The binder covered a mixed surface on its target, a DUF4258 domain-containing protein from Armatimonas. A polar helical face bearing histidine and arginine lay beside strands with both hydrophobic and charged side chains, bordered by loops. The binder, an 80-residue minibinder, met this surface with its third and fourth helices.

Target sequence: MVLQQCDVFSEMGFQKTVHFERRQVQRGIRDQVVILALKFGRRFYEKGGDRVFFLGRRQLPQGIAPQLADRAQGTAVVVSADGSLITTFRNPDFSKTLRHRQ

Starting binder sequence: MSEAERIFRRIERLMRRVLSPEDFRVLSRKLRALEALFERGELTTIQVYQLFDEMFDAIPPGDNRAKSEAIFLFRRLANQ

The two are predicted to dock like this:
């Protein structure tokens, strides 16, 4: 474990919810992955100002450790308009599912 | 039929196709509760994603197509 900052999300303007933390534990999505998604993820805007941050292959920073890249790729983070972190999950077909390509 | 009604029916059909009978019974009831909230203009993004999370966890681990379909449908529902 390399990164452990309880306030990093509030410094970025986000607030974790109990539901969000529960899904992190259930799905093995660590804070450093969530932080990567919020910093580098592709943003999709939804109704009412909600946002989805999606960490695809192209969004991963250069030089990232391969194990971290493997854990991070495909991660989505859903954020309400007020900055509350709603949920997080890994999307196995991330590009097509998050964009209405059909 | 409205776009929202079509989305709710597609979600229910996906649930029936991929979930155990017990999970289908529980989650389809919750889906109908969300539809009632939608009809009153009271459905929130948080409520949509809370049900999504339960369904996503109930889909068999190897069924990536069903997981992707759920992501697609619930995102569309959240945007209604």
């Amino acid at each position: 474990m390399v990164l452990q900052q309880c306030d990093v999300f509030s410094e970025m303007g986000f607030q974790k919810t109990v539901h969000f933390e529960r899904r992190q534990v259930q799905r093995g999505i660590r804070d450093q992955v969530v932080i990567l998604a919020l910093k580098f993820g592709r943003r999709f805007y939804e109704k009412g100002g909600d946002r989805v941050f999606f960490l695809g292959r192209r969004q991963l920073p250069q030089g990232i450790a391969p194990q971290l890249a493997d854990r991070a790729q495909g991660t989505a983070v859903v954020v309400s308009a007020d900055g509350s972190l709603i949920t997080t999950f890994r999307n196995p077909d991330f590009s097509k599912t998050l964009r209405h390509r059909q | 039929m409205s776009e929202a009604e079509r989305i709710f029916r597609r979600i229910e059909r996906l649930m029936r196709r991929v979930l155990s009978p017990e999970d289908f019974r529980v989650l389809s009831r919750k889906l109908r509760a969300l539809e009632a909230l939608f009809e009153r203009g009271e459905l929130t993004t948080i409520q949509v994603y809370q049900l999504f999370d339960e369904m996503f966890d109930a889909i068999p681990p190897g069924d990536n197509r069903a997981k992707s379909e759920a992501i697609f449908l619930f995102r569309r529902l959240a945007n209604q």

All structures and effects on binding described here were inferred by computation, not observed in experiments. Each trial made one change to the binder and was compared with the baseline, the best design up to that point.

## Trial 1: p.Asp53Ala

The change p.Asp53Ala, in helix 3, ranked far worse than the starting design. Asp53 had formed hydrogen bonds with target His19 and Thr87 and salt bridges with target Arg23 and Arg27. The alanine variant could not be placed reliably on the target, suggesting that a carboxylate in this basic, polar site helped to anchor the binder.

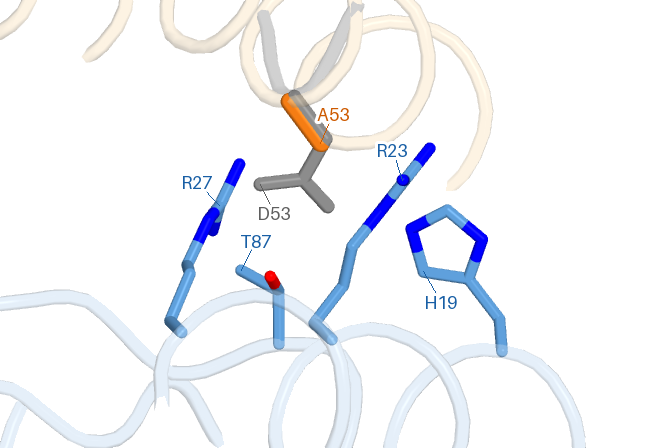
The p.Asp53Ala variant laid onto the earlier design's pose, with the old side chain in gray, the new one in orange, and target His19, Arg23, Arg27 and Thr87 in blue. In every panel, a dashed line is a polar contact in that particular model; some don't hold up in repeat predictions, and the text doesn't count them.

## Trial 2: p.Phe52Trp

The calculation strongly disfavored p.Phe52Trp at the neighboring position. Phe52 had rested against target Phe89, whereas tryptophan yielded no dependable model of the complex. The larger indole may not have fitted the space available.

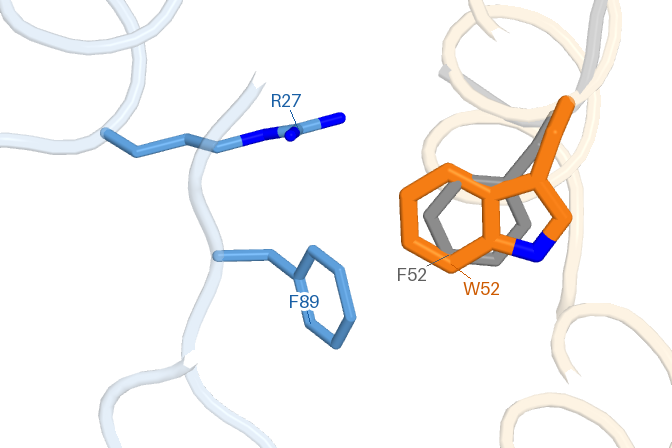
The p.Phe52Trp change beside target Arg27 and Phe89.

## Trial 3: p.Phe52Tyr

With p.Phe52Tyr, the design was predicted to bind far worse. Its placement was again uncertain, although tyrosine adds only a hydroxyl to the ring that had met target Phe89. Together, the two substitutions suggested a site with little tolerance for extra bulk or polarity.

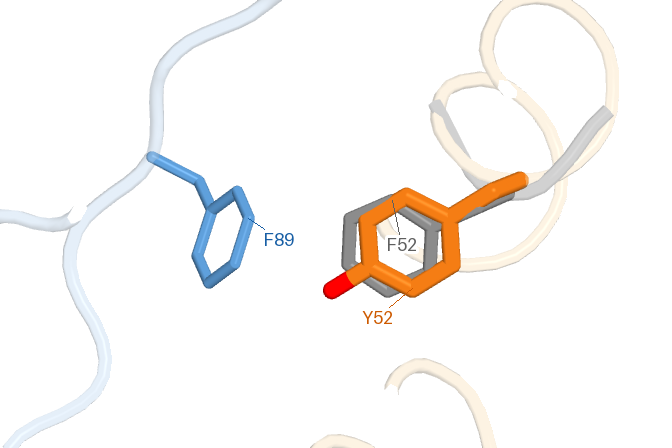
The p.Phe52Tyr change beside target Phe89.

## Trial 4: p.Ile46Met

Earlier in helix 3, p.Ile46Met ranked better and entered the baseline. Both side chains lay against target Ile86, and elsewhere binder Asp53 lost its salt bridge to target Arg23. Flexible, unbranched methionine may have fitted the surface more comfortably, but the contacts did not explain the gain.

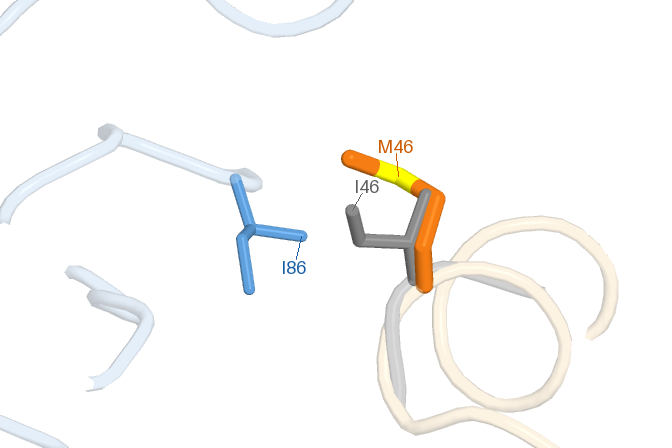
The p.Ile46Met change next to target Ile86.

## Trial 5: p.Phe56Leu

The helix 3 change p.Phe56Leu was predicted to destabilize the complex greatly. Leucine kept the contact with target Phe89, and binder Asp53 regained its salt bridge to target Arg23, so no lost partner accounted for the result. An aromatic ring may have matched Phe89 in a way that a smaller aliphatic group could not.

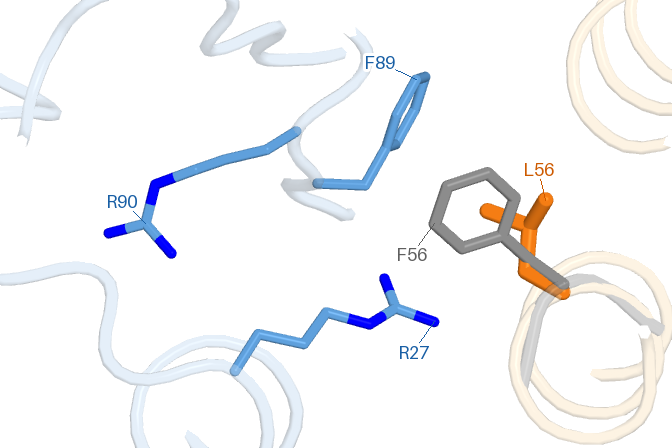
The p.Phe56Leu change with target Arg27, Phe89 and Arg90.

## Trial 6: p.Asn64Ala

In helix 4, p.Asn64Ala ranked worse than the baseline. Asparagine had leaned on Pro92 in a target loop, while alanine made no lasting contact with the target. Its methyl group was probably too short to reach the loop.

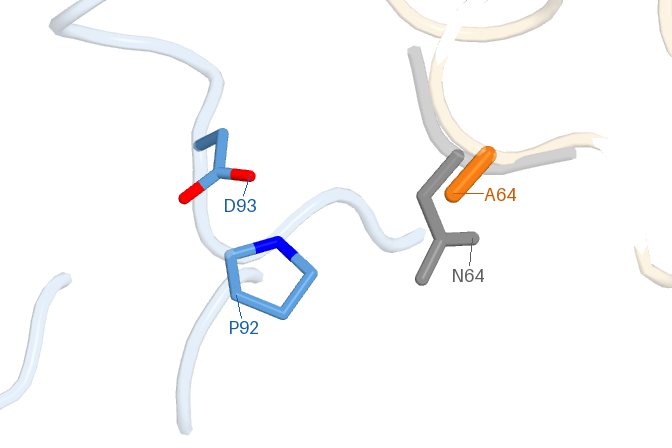
The p.Asn64Ala change near target Pro92 and Asp93.

## Trial 7: p.Asp57Glu

The design carrying p.Asp57Glu in helix 3 was predicted to bind worse. Aspartate had made salt bridges to target Arg23 and Arg27 and a hydrogen bond to target Gln26. Glutamate kept only the Arg27 bridge and merely touched Gln26, while binder Asp53 gained packing against Arg27. Since the charge was unchanged, the extra methylene probably misplaced the carboxylate.

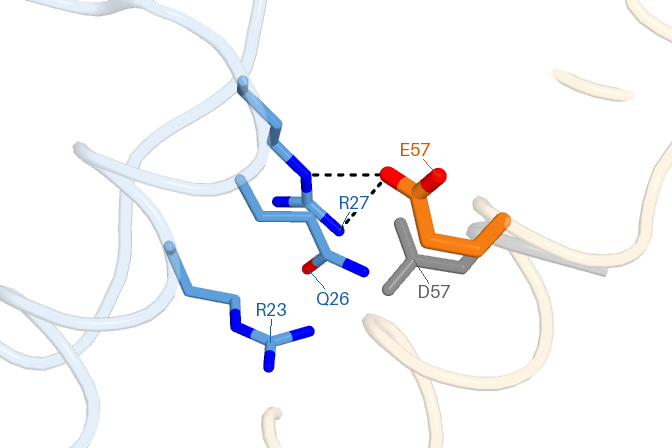
The p.Asp57Glu change with target Arg23, Gln26 and Arg27.

## Trial 8: p.Ile71Phe

The calculation favored p.Ile71Phe in helix 4, and the change was carried forward. Isoleucine had contacted target Phe89 and Asn91; phenylalanine met Val52, Phe89 and Phe94. Binder Phe56 also gained contact with target Arg27, and binder Asn64 with target Asn91 and Asp93, while binder Thr45 no longer packed against target Asp50. The larger ring appeared to fill a hydrophobic patch more completely.

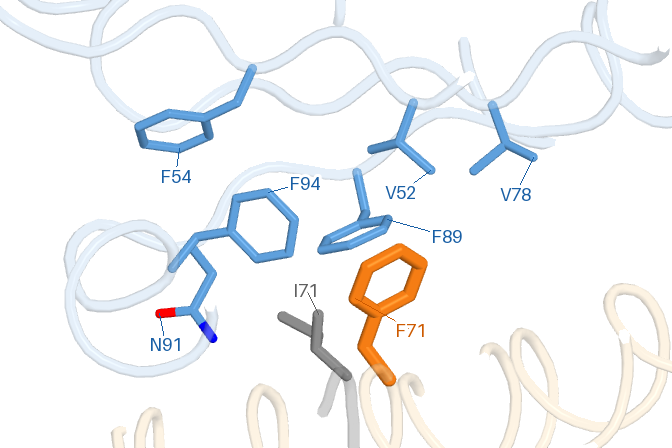
The p.Ile71Phe change among target Val52, Phe54, Val78, Phe89, Asn91 and Phe94.

## Trial 9: p.Arg75Phe

One helical turn further on, p.Arg75Phe was predicted to stabilize the complex greatly and joined the baseline. Arginine had formed a salt bridge with target Glu46. Phenylalanine instead lay across the target strands, against Phe44, Tyr45, Glu46, Asp50, Arg51 and Val52. This broad packing probably outweighed the ion pair, as a flat ring can also cover the backbone and carbon portions of charged residues.

Other contacts rearranged too. Binder Tyr49 replaced binder Thr45 as a hydrogen-bond partner of target Asp50, binder Asn64 gained a hydrogen bond to target Asp93, and binder Asn79 reached target Gly48. Binder Tyr49 and Phe72 lost contact with target Thr87 and Arg101, respectively.

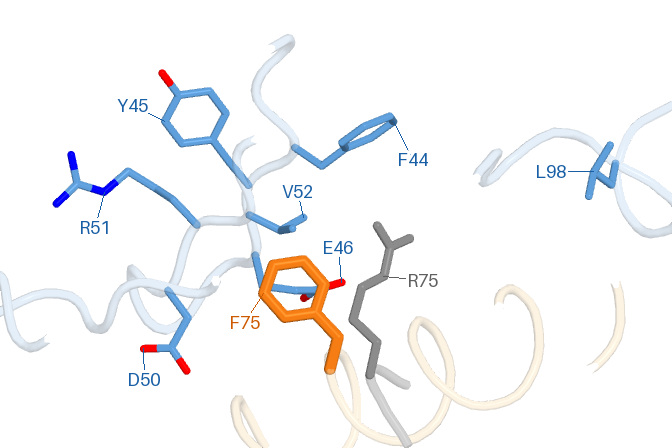
The p.Arg75Phe change with target Phe44, Tyr45, Glu46, Asp50, Arg51, Val52 and Leu98.

## Trial 10: p.Arg17Glu

The charge reversal p.Arg17Glu in helix 1 ranked about the same, leaving the baseline in place. Neither residue engaged the target consistently, which probably explained why the sign of the charge mattered so little.

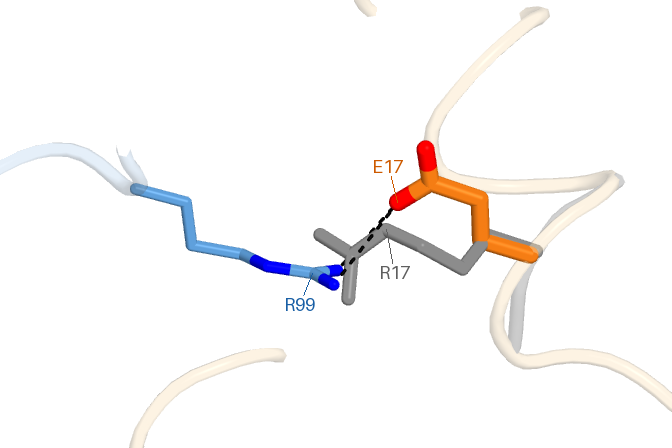
The p.Arg17Glu change shown with target Arg99.

## Trial 11: p.Glu69Asn

The calculation neither favored nor disfavored p.Glu69Asn, and it was not kept. Although position 69 belonged to helix 4, neither the acid nor the shorter amide had a persistent partner on the target.

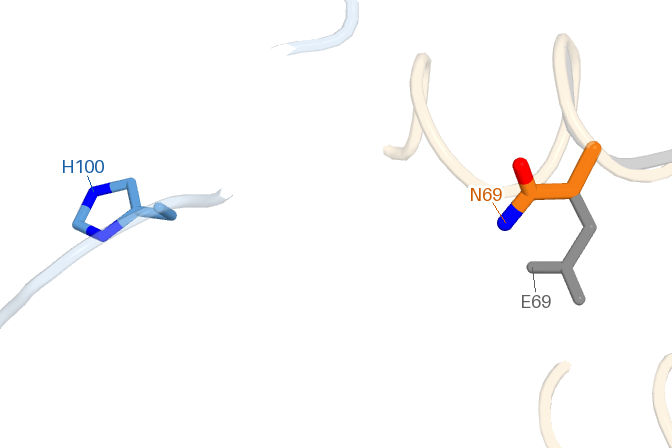
The p.Glu69Asn change shown with target His100.

## Trial 12: p.Phe72Trp

With p.Phe72Trp in helix 4, predicted binding was essentially unchanged, so phenylalanine stayed. Both rings contacted target Phe44 and Phe94, but tryptophan exchanged target Lys96 for Val52 and Thr97. The site seemed to have room for a larger aromatic group without benefiting from it.

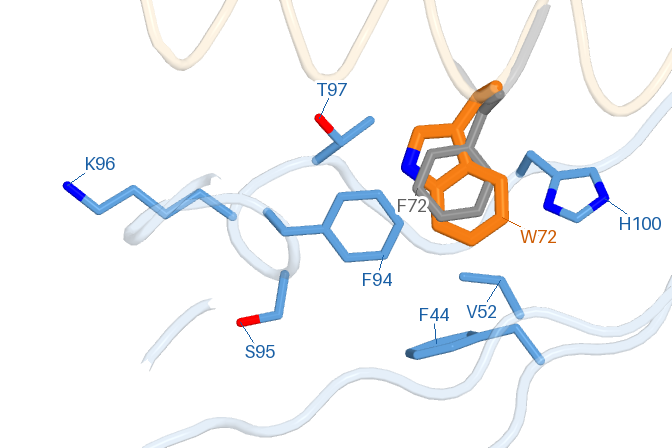
The p.Phe72Trp change among target residues including Phe44, Val52, Phe94, Lys96 and Thr97.

## Trial 13: p.Arg65His

The helix 4 change p.Arg65His ranked roughly level with the baseline and was set aside. Arginine had only grazed target Leu98, and histidine brushed target Asp93 and His100 just as lightly, consistent with a position on the rim of the interface.

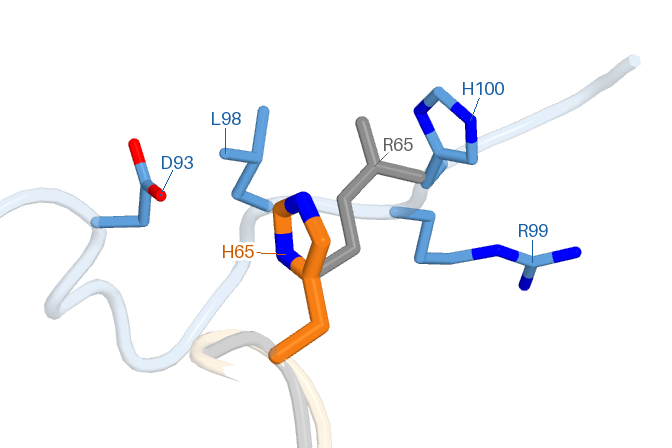
The p.Arg65His change near target Asp93, Leu98, Arg99 and His100.

## Trial 14: p.Arg76Gln

Late in helix 4, p.Arg76Gln left the predicted stability about the same and was not retained. Either residue made only glancing contact with target Glu46, so removing the positive charge broke no established salt bridge.

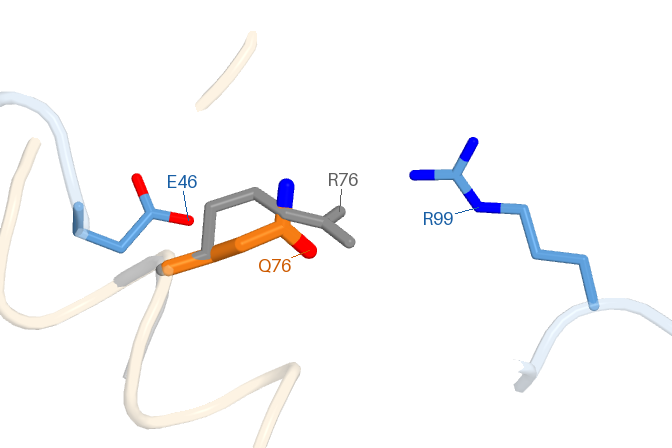
The p.Arg76Gln change near target Glu46 and Arg99.

## Trial 15: p.Ile7Leu

The ranking hardly moved with p.Ile7Leu, and the baseline stood. This helix 1 position lay away from the target, and the binder apparently accommodated either hydrophobic isomer.

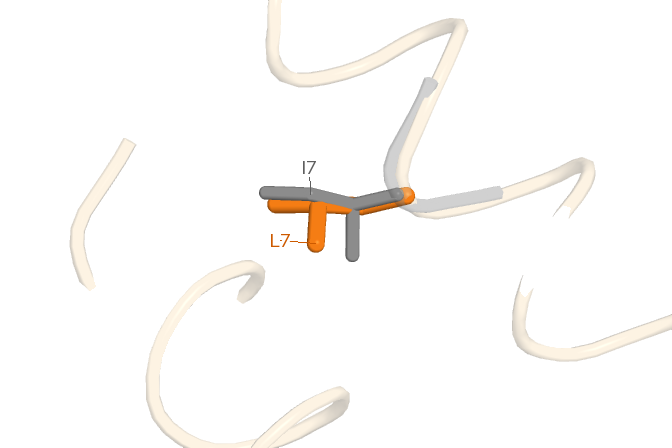
The p.Ile7Leu change, with no target residue close enough to be drawn.

## Trial 16: p.Phe75Ile

The change p.Phe75Ile ranked far worse. Of the target strand residues that phenylalanine had covered, isoleucine reached only Tyr45 and Val52. Binder Asn79 also lost its contacts with target Gly48 and Asp50, including a hydrogen bond to the latter. Hydrophobicity alone thus seemed insufficient without the ring's breadth.

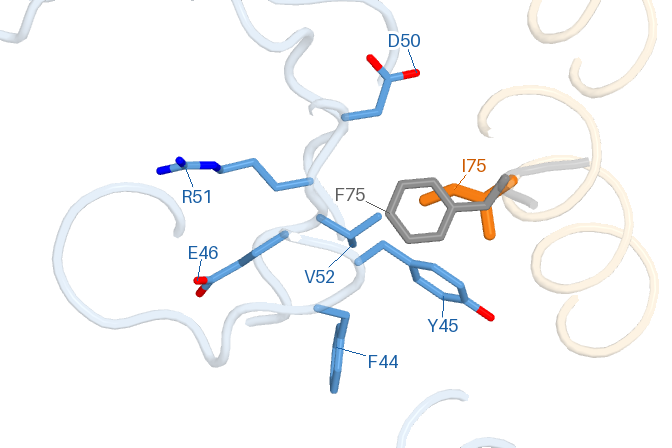
The p.Phe75Ile change with target Phe44, Tyr45, Glu46, Asp50, Arg51 and Val52.

## Trial 17: p.Glu69Leu

The p.Glu69Leu variant was predicted to bind about as well as the baseline and was not adopted. Leucine skimmed target Thr97, where glutamate had made no regular contact. As with asparagine, the side chain was probably too peripheral to matter.

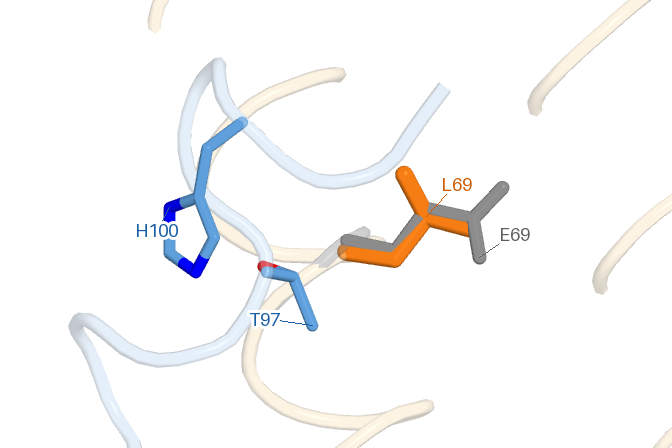
The p.Glu69Leu change near target Thr97 and His100.

## Trial 18: p.Phe75Leu

The calculation disfavored p.Phe75Leu. Leucine retained only target Glu46 and Val52 from the ring's partners. Binder Asn79 again lost its hold on target Gly48 and Asp50, although binder Phe72 gained contact with target Thr97. The penalty was smaller than with isoleucine, perhaps because leucine, like phenylalanine, branches further from the backbone.

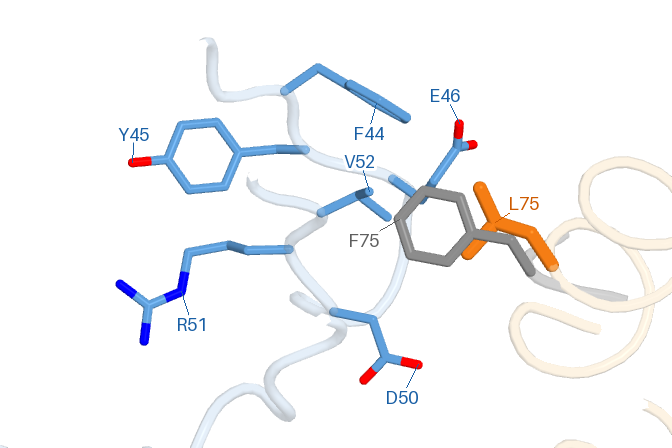
The p.Phe75Leu change with target Phe44, Tyr45, Glu46, Asp50, Arg51 and Val52.

## Trial 19: p.Tyr49Lys

In helix 3, p.Tyr49Lys was predicted to destabilize the complex severely. Tyrosine had hydrogen-bonded to target Asp50 while resting on Val78 and Ile86. Lysine formed salt bridges with target Glu46 and Asp50 and kept Val78, but lost Ile86. The binder shifted, separating its Met46 and Gln50 from target His19 and breaking the hydrogen bond between its Asn64 and target Asp93. The new ion pairs apparently could not compensate for the lost ring and altered seating.

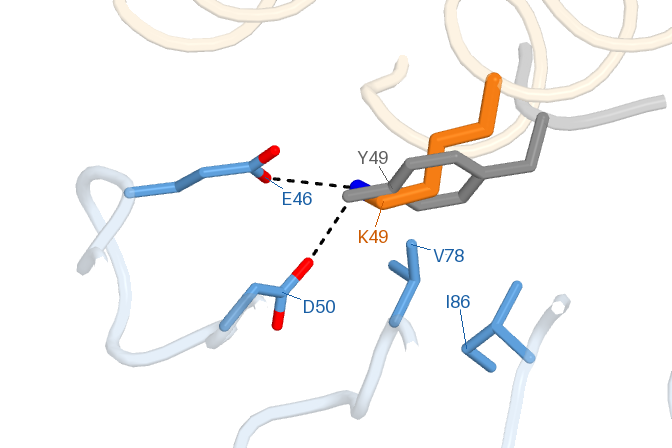
The p.Tyr49Lys change with target Glu46, Asp50, Val78 and Ile86.

## The resulting design

The best design combined p.Ile46Met, p.Ile71Phe and p.Arg75Phe. It ranked far better than the start, and its interface was predicted with confidence.

Final binder sequence: MSEAERIFRRIERLMRRVLSPEDFRVLSRKLRALEALFERGELTTMQVYQLFDEMFDAIPPGDNRAKSEAFFLFFRLANQ

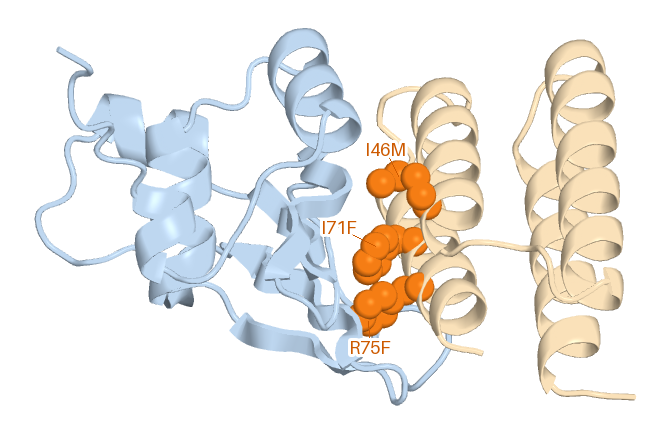
The whole final complex, with the target in pale blue, the binder in pale orange and the side chains that differ from the start as orange spheres.

The predictions favored a binder that presented aromatic rings to the target's strands and short acidic side chains to its basic helical face. On helix 3, this meant Asp53 and Asp57 facing target Arg27 and its polar neighbors, and Phe52 and Phe56 against target Phe89. Binder Tyr49 combined packing with a hydrogen bond, and methionine was preferred to isoleucine at position 46. On helix 4, Phe71 and Phe75 covered the surface around target Val52, Asn64 reached the loop containing target Asn91 and Asp93, and position 72 accepted either phenylalanine or tryptophan.

The calculations argued against removing the carboxylate at binder position 53, lengthening the side chain at 57, enlarging the ring at 52 or trimming 64 to alanine. They also disfavored the aliphatic residues tried in place of rings at 56, 71 and 75, and basic residues at 49 and 75, even though these formed salt bridges. The changes tried at positions 7, 17, 65, 69 and 76, at or beyond the edge of the interface, made little difference to predicted binding.